Side-chain changes in a minibinder designed against an HTH lysR-type domain-containing protein

The target is an HTH lysR-type domain-containing protein from Gammaproteobacteria, possibly a single domain of it.

Target sequence: MNKLRHMSLFAHIVESGSITAAAQSLDLSKSVVSQHLKSLEQDLGVTLLKRTTRRQSLTFAGKAFYEQCKVLNQTAQHAWHEAQ

Starting binder sequence: SRRSRRRRYRRIKRAFEDLLRDNKDEFVSALRRNKGNPKAIRRILRLFFRGAIQQNPGLLSDDDDDDDDDDDDEDDDFEDTADMMLELIRAAA

Predicted structure:
């Protein structure tokens, strides 16, 4: 399901500190990562990252959504560990 | 109790008013882009409301100090917004 992949990608972008760093970490082009982020923002109807030329920063919605993405990842990891 | 529920309501209302004041352009822009789409509007409001709770973690906790409340019913400035916020809390729970 695209939602889970987009949420995981967004969390990675936030934790990496920039789209460029996330793209390097995932061995993807910056264009591909940016396209996925834009698709997620269109699906949500909000902007998650302020796209200034100098610094990346989260919007209010971006901060709120990241916390949901982080909880999802932690829950999935916990469920995986308990199944083992 | 009604008193505890009313106090929590006032805290939630105040937090949402602060959110609107501090993030007005972002909030209004998101709502405008999704005008005429009630499902999207509800999702956006839920997201912003969850963000407000995240920034104010004591918002849903019990607060048994009544000194700040005055026990009056004088806190209805944004009733439509507050009703929407309460609906979003219940939908999120």
């Amino acid at each position: 399901m695209n939602k889970l992949r987009h949420m995981s990608l967004f969390a990675h972008i936030v934790e990496s500190g920039s789209i460029t760093a996330a793209a390097q970490s995932l061995d993807l082009s910056k264009s591909v990562v940016s396209q996925h982020l834009k698709s997620l923002e269109q699906d949500l109807g909000v902007t998650l990252l302020k796209r200034t030329t100098r610094r990346q920063s989260l919007t209010f919605a971006g901060k709120a959504f990241y916390e949901q993405c982080k909880v999802l990842n932690q829950t999935a990891q916990h469920a995986w560990h308990e199944a083992q | 109790s009604r008193r505890s529920r009313r106090r929590r309501y006032r805290r939630i209302k105040r937090a949402f008013e602060d959110l609107l004041r501090d993030n007005k352009d972002e909030f209004v822009s998101a709502l405008r882009r999704n005008k005429g789409n009630p499902k999207a509007i509800r999702r956006i409001l839920r997201l912003f409301f969850r963000g407000a709770i995240q920034q104010n973690p004591g918002l849903l906790s019990d607060d048994d100090d009544d000194d700040d409340d005055d026990d009056d019913d004088e806190d209805d400035d944004f009733e439509d917004t507050a009703d929407m916020m309460l609906e979003l809390i219940r939908a999120a729970a």

All structures and binding outcomes described here come from computation, and none has been measured.

Round 1 introduces p.Leu19Gln/p.Leu47Phe into the starting binder. Leu19, in helix 1, lies against target Phe60, and Leu47, in helix 2, against target Ala61, Ala64 and Phe65. Predicted binding is greatly reduced, and the variant cannot be placed reliably on the target. Phenylalanine may be too bulky for the site, or glutamine too polar beside Phe60; the pair does not separate these effects.

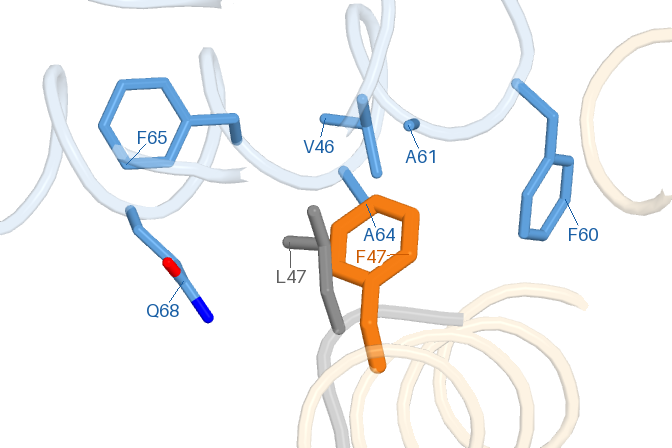
Binder p.Leu47Phe overlaid on the earlier pose near target Ala61, Ala64 and Phe65, with the old side chain gray, the new one orange and target residues blue. These views use one predicted model apiece and draw its polar contacts as dashes; the text follows the consensus of the predictions, so the two can differ.

Round 2 tests p.Glu26Phe/p.Arg50Met. Binder Glu26, in helix 1, contacts target Thr59 and Phe60 and hydrogen-bonds to Thr59 and the backbone of Phe60 and Ala61, while Arg50 only grazes target Gln68. Predicted affinity decreases sharply, with no dependable binding mode. A phenyl ring cannot accept the carboxylate's hydrogen bonds, a likely cause, although Met50 may contribute.

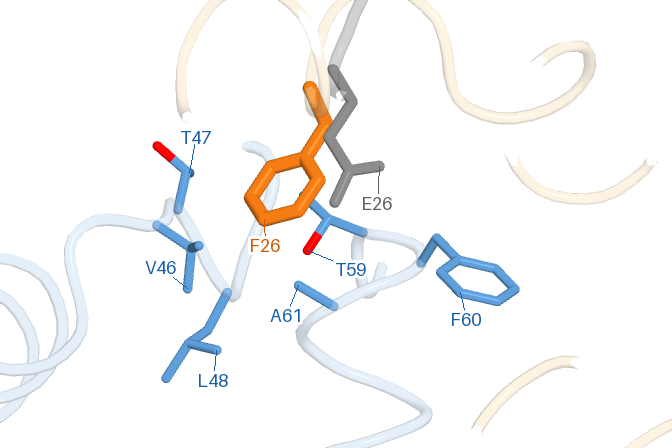
Binder p.Glu26Phe overlaid on the earlier pose near target Thr59, Phe60 and Ala61.

In round 3, p.Asn23His/p.Phe48Gln replaces two binder residues that touch target Phe60, with Phe48 also reaching Ala61. The variant is far inferior by the score, and its position is uncertain. Glutamine plausibly gives poorer nonpolar cover to the target ring, but the larger histidine could also interfere.

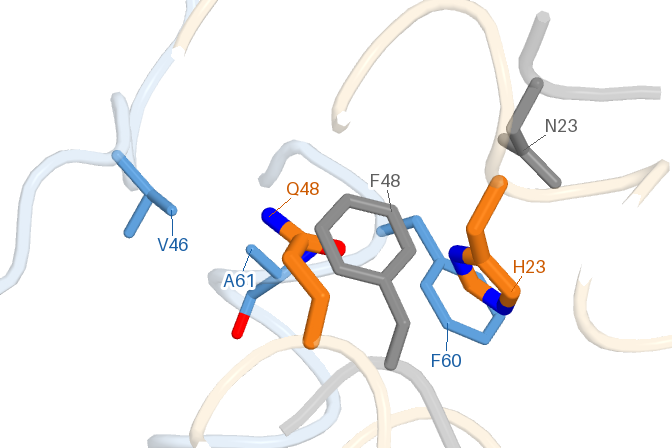
Binder p.Asn23His/p.Phe48Gln overlaid on the earlier pose near target Val46, Phe60 and Ala61.

Round 4 applies p.Leu19Arg/p.Leu47Val to the leucines that meet target Phe60 and the Ala61, Ala64 and Phe65 patch, respectively. Predicted binding is much reduced, and no reliable complex emerges. The shorter valine may underfill the patch, or the long, charged arginine may fit poorly beside Phe60.

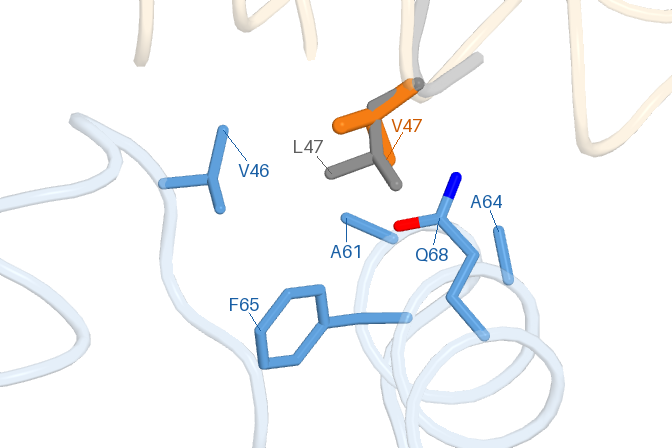
Binder p.Leu47Val overlaid on the earlier pose near target Ala61, Ala64 and Phe65.

Round 5 makes the single change p.Ile44Ala in helix 2, where the isoleucine rests against target Val46. Predicted affinity decreases steeply, leaving the docking unresolved. Isoleucine's nonpolar bulk appears necessary, whether to cover Val46 or to support the binder's own fold.

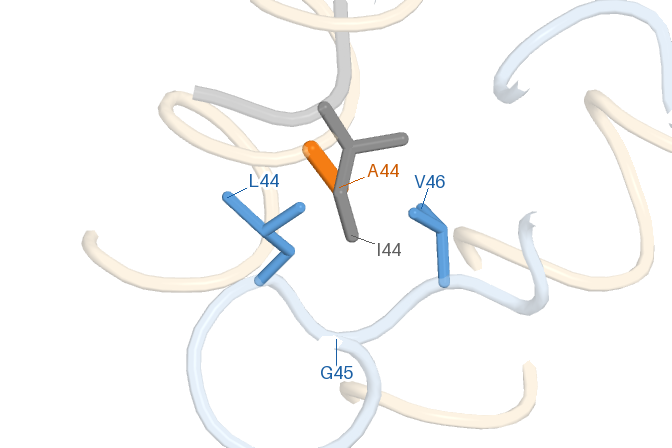
Binder p.Ile44Ala overlaid on the earlier pose near target Leu44, Gly45 and Val46.

Round 6 tests p.Gln55Glu at a helix 2 residue touching target Phe60. Predicted binding is essentially unchanged, and the starting design is retained. Glu55 keeps the contact, probably because it has nearly the shape of glutamine. Elsewhere, binder Arg43 loses its hydrogen bond to the backbone of target Leu44.

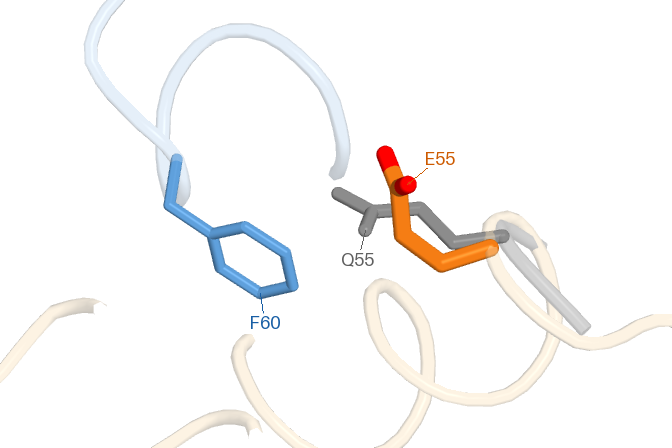
Binder p.Gln55Glu beside target Phe60.

Round 7 combines p.Glu26Tyr/p.Gln55Ile, replacing the binder's hydrogen-bond partner for target Thr59, Phe60 and Ala61 along with a neighbor of Phe60. By the score, the result is far inferior, and it has no trustworthy pose. Tyrosine's hydroxyl probably cannot reproduce the carboxylate's bonding geometry, though the effect of Ile55 is not isolated.

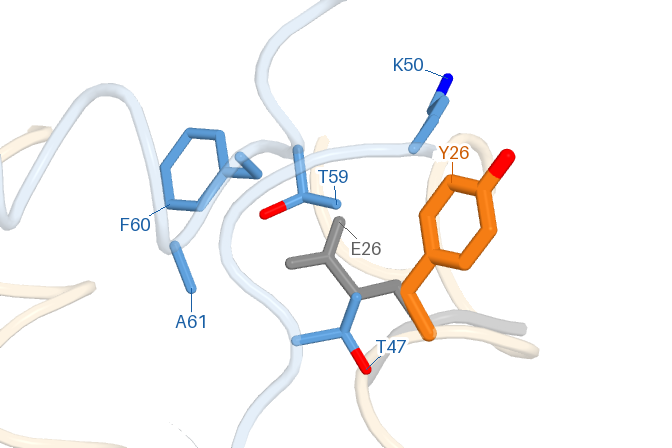
Binder p.Glu26Tyr overlaid on the earlier pose near target Thr59, Phe60 and Ala61.

The changes in round 8 are p.Arg33Tyr/p.Gln55Arg. Binder Arg33, in helix 1, brushes the target loop at Gly45, Val46 and Thr47, and Gln55 touches target Phe60. A large decrease in predicted affinity follows, without a settled binding mode. A rigid ring might crowd the loop, or arginine might be unsuitable at position 55.

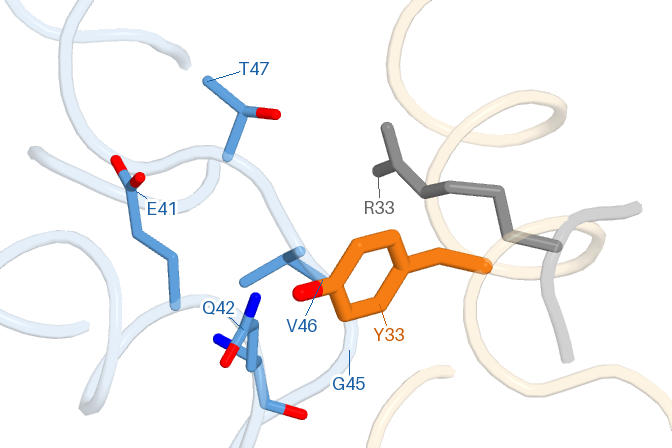
Binder p.Arg33Tyr overlaid on the earlier pose near target Gly45, Val46 and Thr47.

Round 9 tests p.Leu47Lys alone, at the binder's contact with target Ala61, Ala64 and Phe65. Predicted binding is severely reduced, and placement is again unreliable. This nonpolar patch probably cannot compensate for burying a charge. The result isolates position 47 as sensitive, without proving that it caused the losses in rounds 1 and 4.

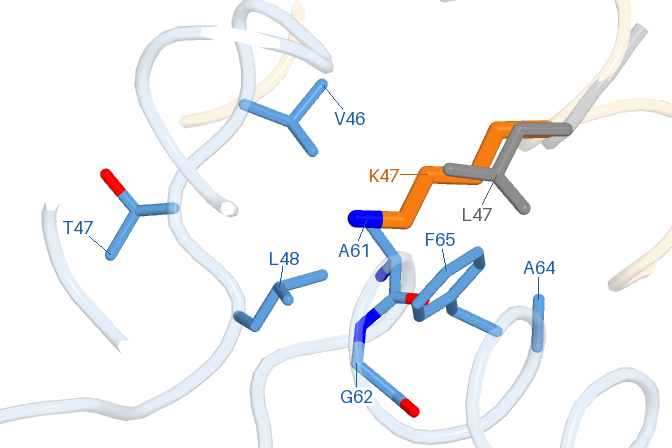
Binder p.Leu47Lys overlaid on the earlier pose near target Ala61, Ala64 and Phe65.

In round 10, p.Glu26Thr replaces the carboxylate that bonds to target Thr59 and the backbone of Phe60 and Ala61. The variant scores as far inferior and yields no credible complex. Threonine is polar but short and uncharged. Together with the aromatic variants, this suggests that the site needs both the reach and the hydrogen-bond acceptors of glutamate.

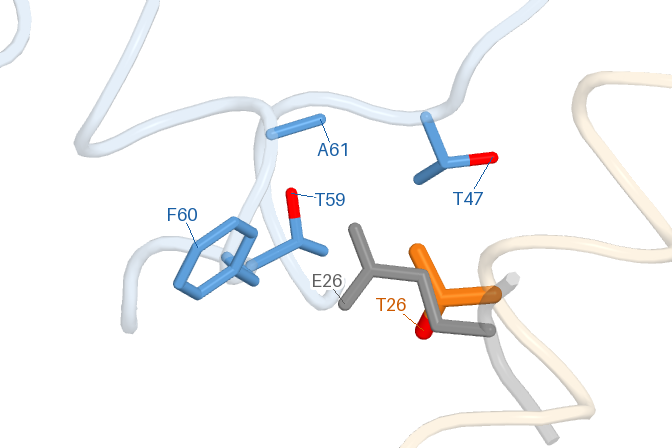
Binder p.Glu26Thr overlaid on the earlier pose near target Thr59, Phe60 and Ala61.

Round 11 introduces p.Ala40Lys in helix 2, where alanine makes no consistent target contact. Predicted binding is improved, and this becomes the best design so far. Lys40 hydrogen-bonds to the backbone of target Gln42 and lies against Leu44, while binder Arg43 loses its bond to the Leu44 backbone. Gln42 is near the end of a target helix, where exposed carbonyls likely suit a long, positively charged donor.

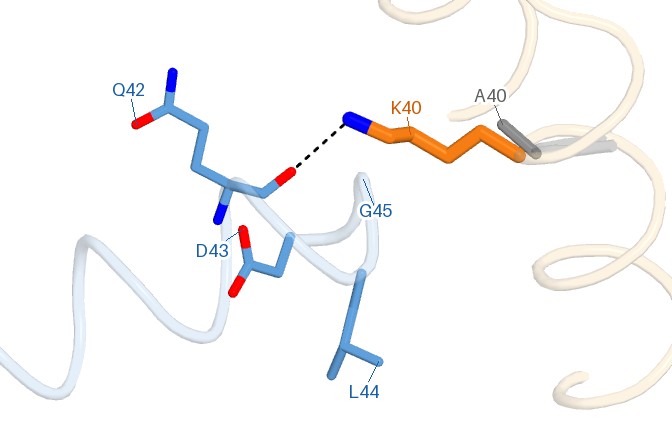
Binder p.Ala40Lys beside target Gln42, Asp43, Leu44 and Gly45.

Round 12 repeats p.Gln55Glu, at the contact with target Phe60, in the Lys40 design. Predicted affinity stays about level, and the change is not kept. The Phe60 contact persists, again suggesting tolerance of a similar shape, while binder Arg33 loses a hydrogen bond it makes to target Thr47 in the Lys40 design.

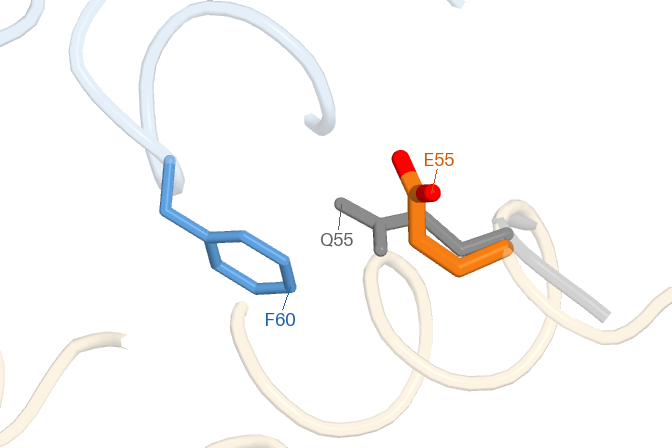
Binder p.Gln55Glu beside target Phe60, in the Lys40 design.

Round 13 pairs p.Leu19Ala/p.Thr81Val. Binder Leu19 touches target Phe60, whereas Thr81, in helix 3, has no lasting target contact. Predicted affinity increases, and both changes are carried forward. Ala19 still meets Phe60, and Val81 remains off the interface, so the contacts do not explain the gain. A smaller residue may let the ring settle, or valine may stabilize the binder.

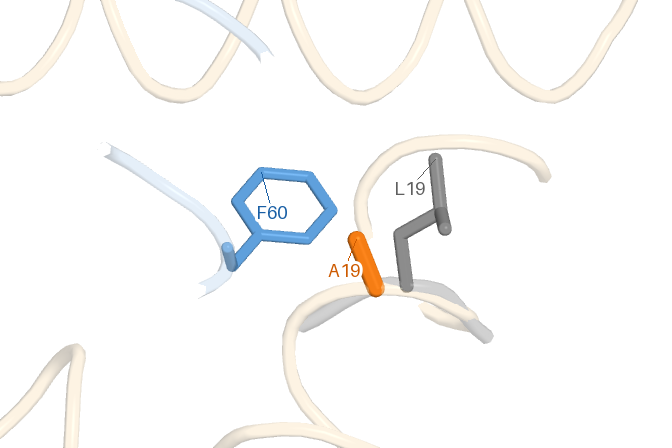
Binder p.Leu19Ala beside target Phe60.

Round 14 tests p.Gln54Trp in helix 2, at a residue lying against target Glu67. The variant is comparable by the score to the best design so far and is not adopted. Trp54 keeps that contact, and binder Glu26 regains a hydrogen bond to target Thr59 that is absent from the parent design. Position 54 seems to have room for a large ring but little to gain from it.

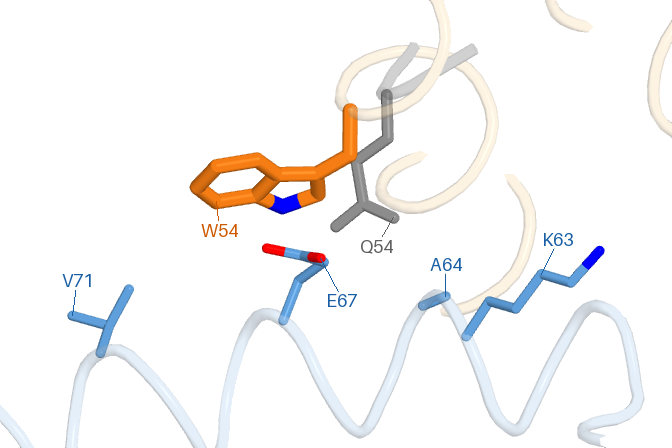
Binder p.Gln54Trp beside target Lys63, Ala64, Glu67 and Val71.

Round 15 applies p.Arg33Ala/p.Ala52Leu. Binder Arg33 skims target Gly45, Val46 and Thr47, and Ala52, in helix 2, has only a marginal contact with target Phe60. Predicted binding is greatly improved, and both changes join the best design so far. Ala33 makes no steady target contact, Leu52 still only grazes Phe60, and binder Lys40 gains a hydrogen bond to the backbone of target Asp43. Removing a bulky residue may ease the approach to the loop, or leucine may firm up the binder's helices, but neither change can be credited alone.

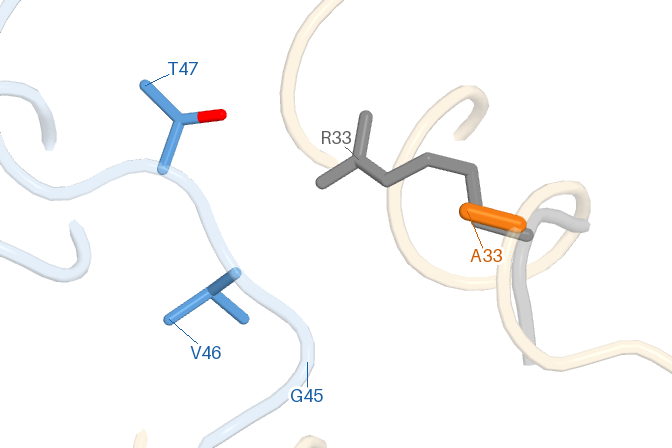
Binder p.Arg33Ala beside target Gly45, Val46 and Thr47.

Round 16 introduces p.Ala30Phe/p.Gly51Ile. Binder Ala30, in helix 1, lightly contacts target Gly45 and Val46, and Gly51, in helix 2, lightly contacts target Phe60 and Ala64. Predicted affinity decreases drastically, and no reliable pose remains. These small residues probably allow the helices to sit close to the target, so either enlargement could cause a clash.

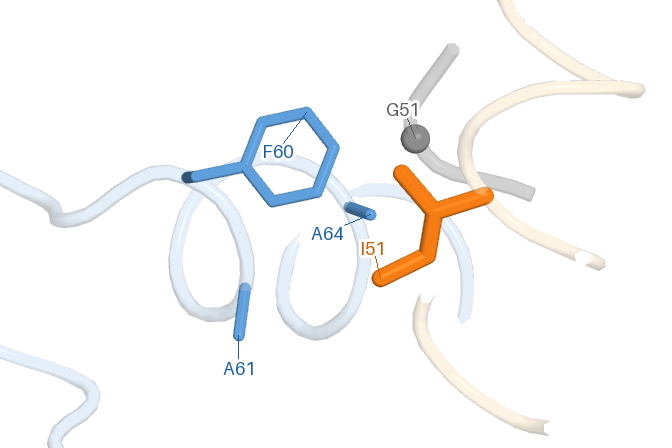
Binder p.Gly51Ile overlaid on the earlier pose near target Phe60, Ala61 and Ala64.

Round 17 tests p.Phe48Ile, where the binder's ring lies against target Phe60. Predicted binding shows no appreciable change, and Phe48 is retained. Ile48 preserves the contact, although binder Leu47 no longer meets target Ala61. Considered with the glutamine variant of round 3, this suggests that nonpolar character matters more here than aromaticity.

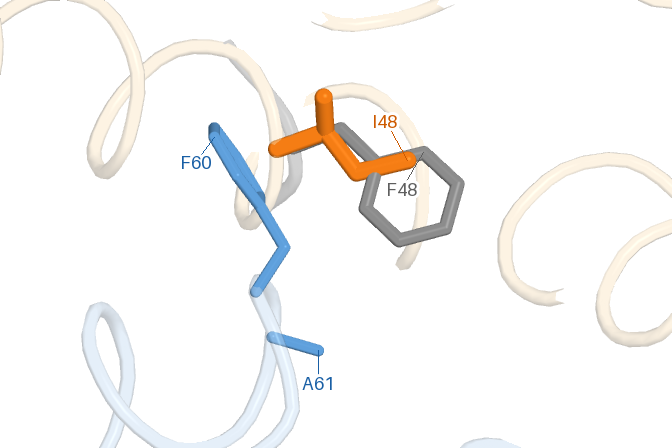
Binder p.Phe48Ile beside target Phe60 and Ala61.

The best design overall is that of round 15, carrying p.Leu19Ala/p.Arg33Ala/p.Ala40Lys/p.Ala52Leu/p.Thr81Val. It is far superior to the start by the score, and its interface is modelled with confidence.

Final binder sequence: SRRSRRRRYRRIKRAFEDALRDNKDEFVSALRANKGNPKKIRRILRLFFRGLIQQNPGLLSDDDDDDDDDDDDEDDDFEDVADMMLELIRAAA

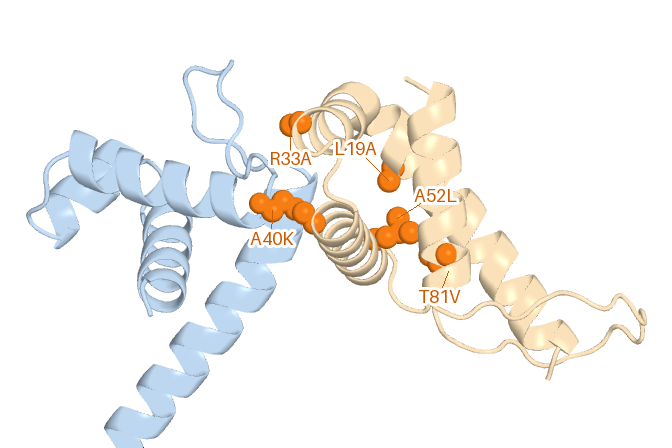
The whole final complex, with the target pale blue, the binder pale orange and side chains that differ from the start shown as orange spheres.

For this target, the predictions favor a binder that surrounds Phe60 and covers the nonpolar surface beside it. Binder Ala19, Asn23, Glu26, Phe27, Phe48 and Gln55 all meet that ring. Leu47 covers target Ala61, Ala64 and Phe65, and Ile44 covers target Gly45 and Val46. Both positions appear to need substantial aliphatic side chains, while position 48 accepts phenylalanine or isoleucine.

The favored polar contacts are mainly with the target backbone: binder Glu26 bonds to Phe60 and Ala61, Asn34 to Gly45, and Lys40 to Gln42 and Asp43. Binder positions 54 and 55 tolerate tryptophan and glutamate, respectively, without predicted benefit. Alanine at 19 and 33, leucine at 52 and valine at 81 are favored only as members of pairs.

The predictions argue most directly against lysine at binder position 47, alanine at 44 and threonine at 26. Less certainly, because the evidence comes from paired changes, they also disfavor aromatic residues at 26, a polar residue at 48, and added bulk at 30 or 51.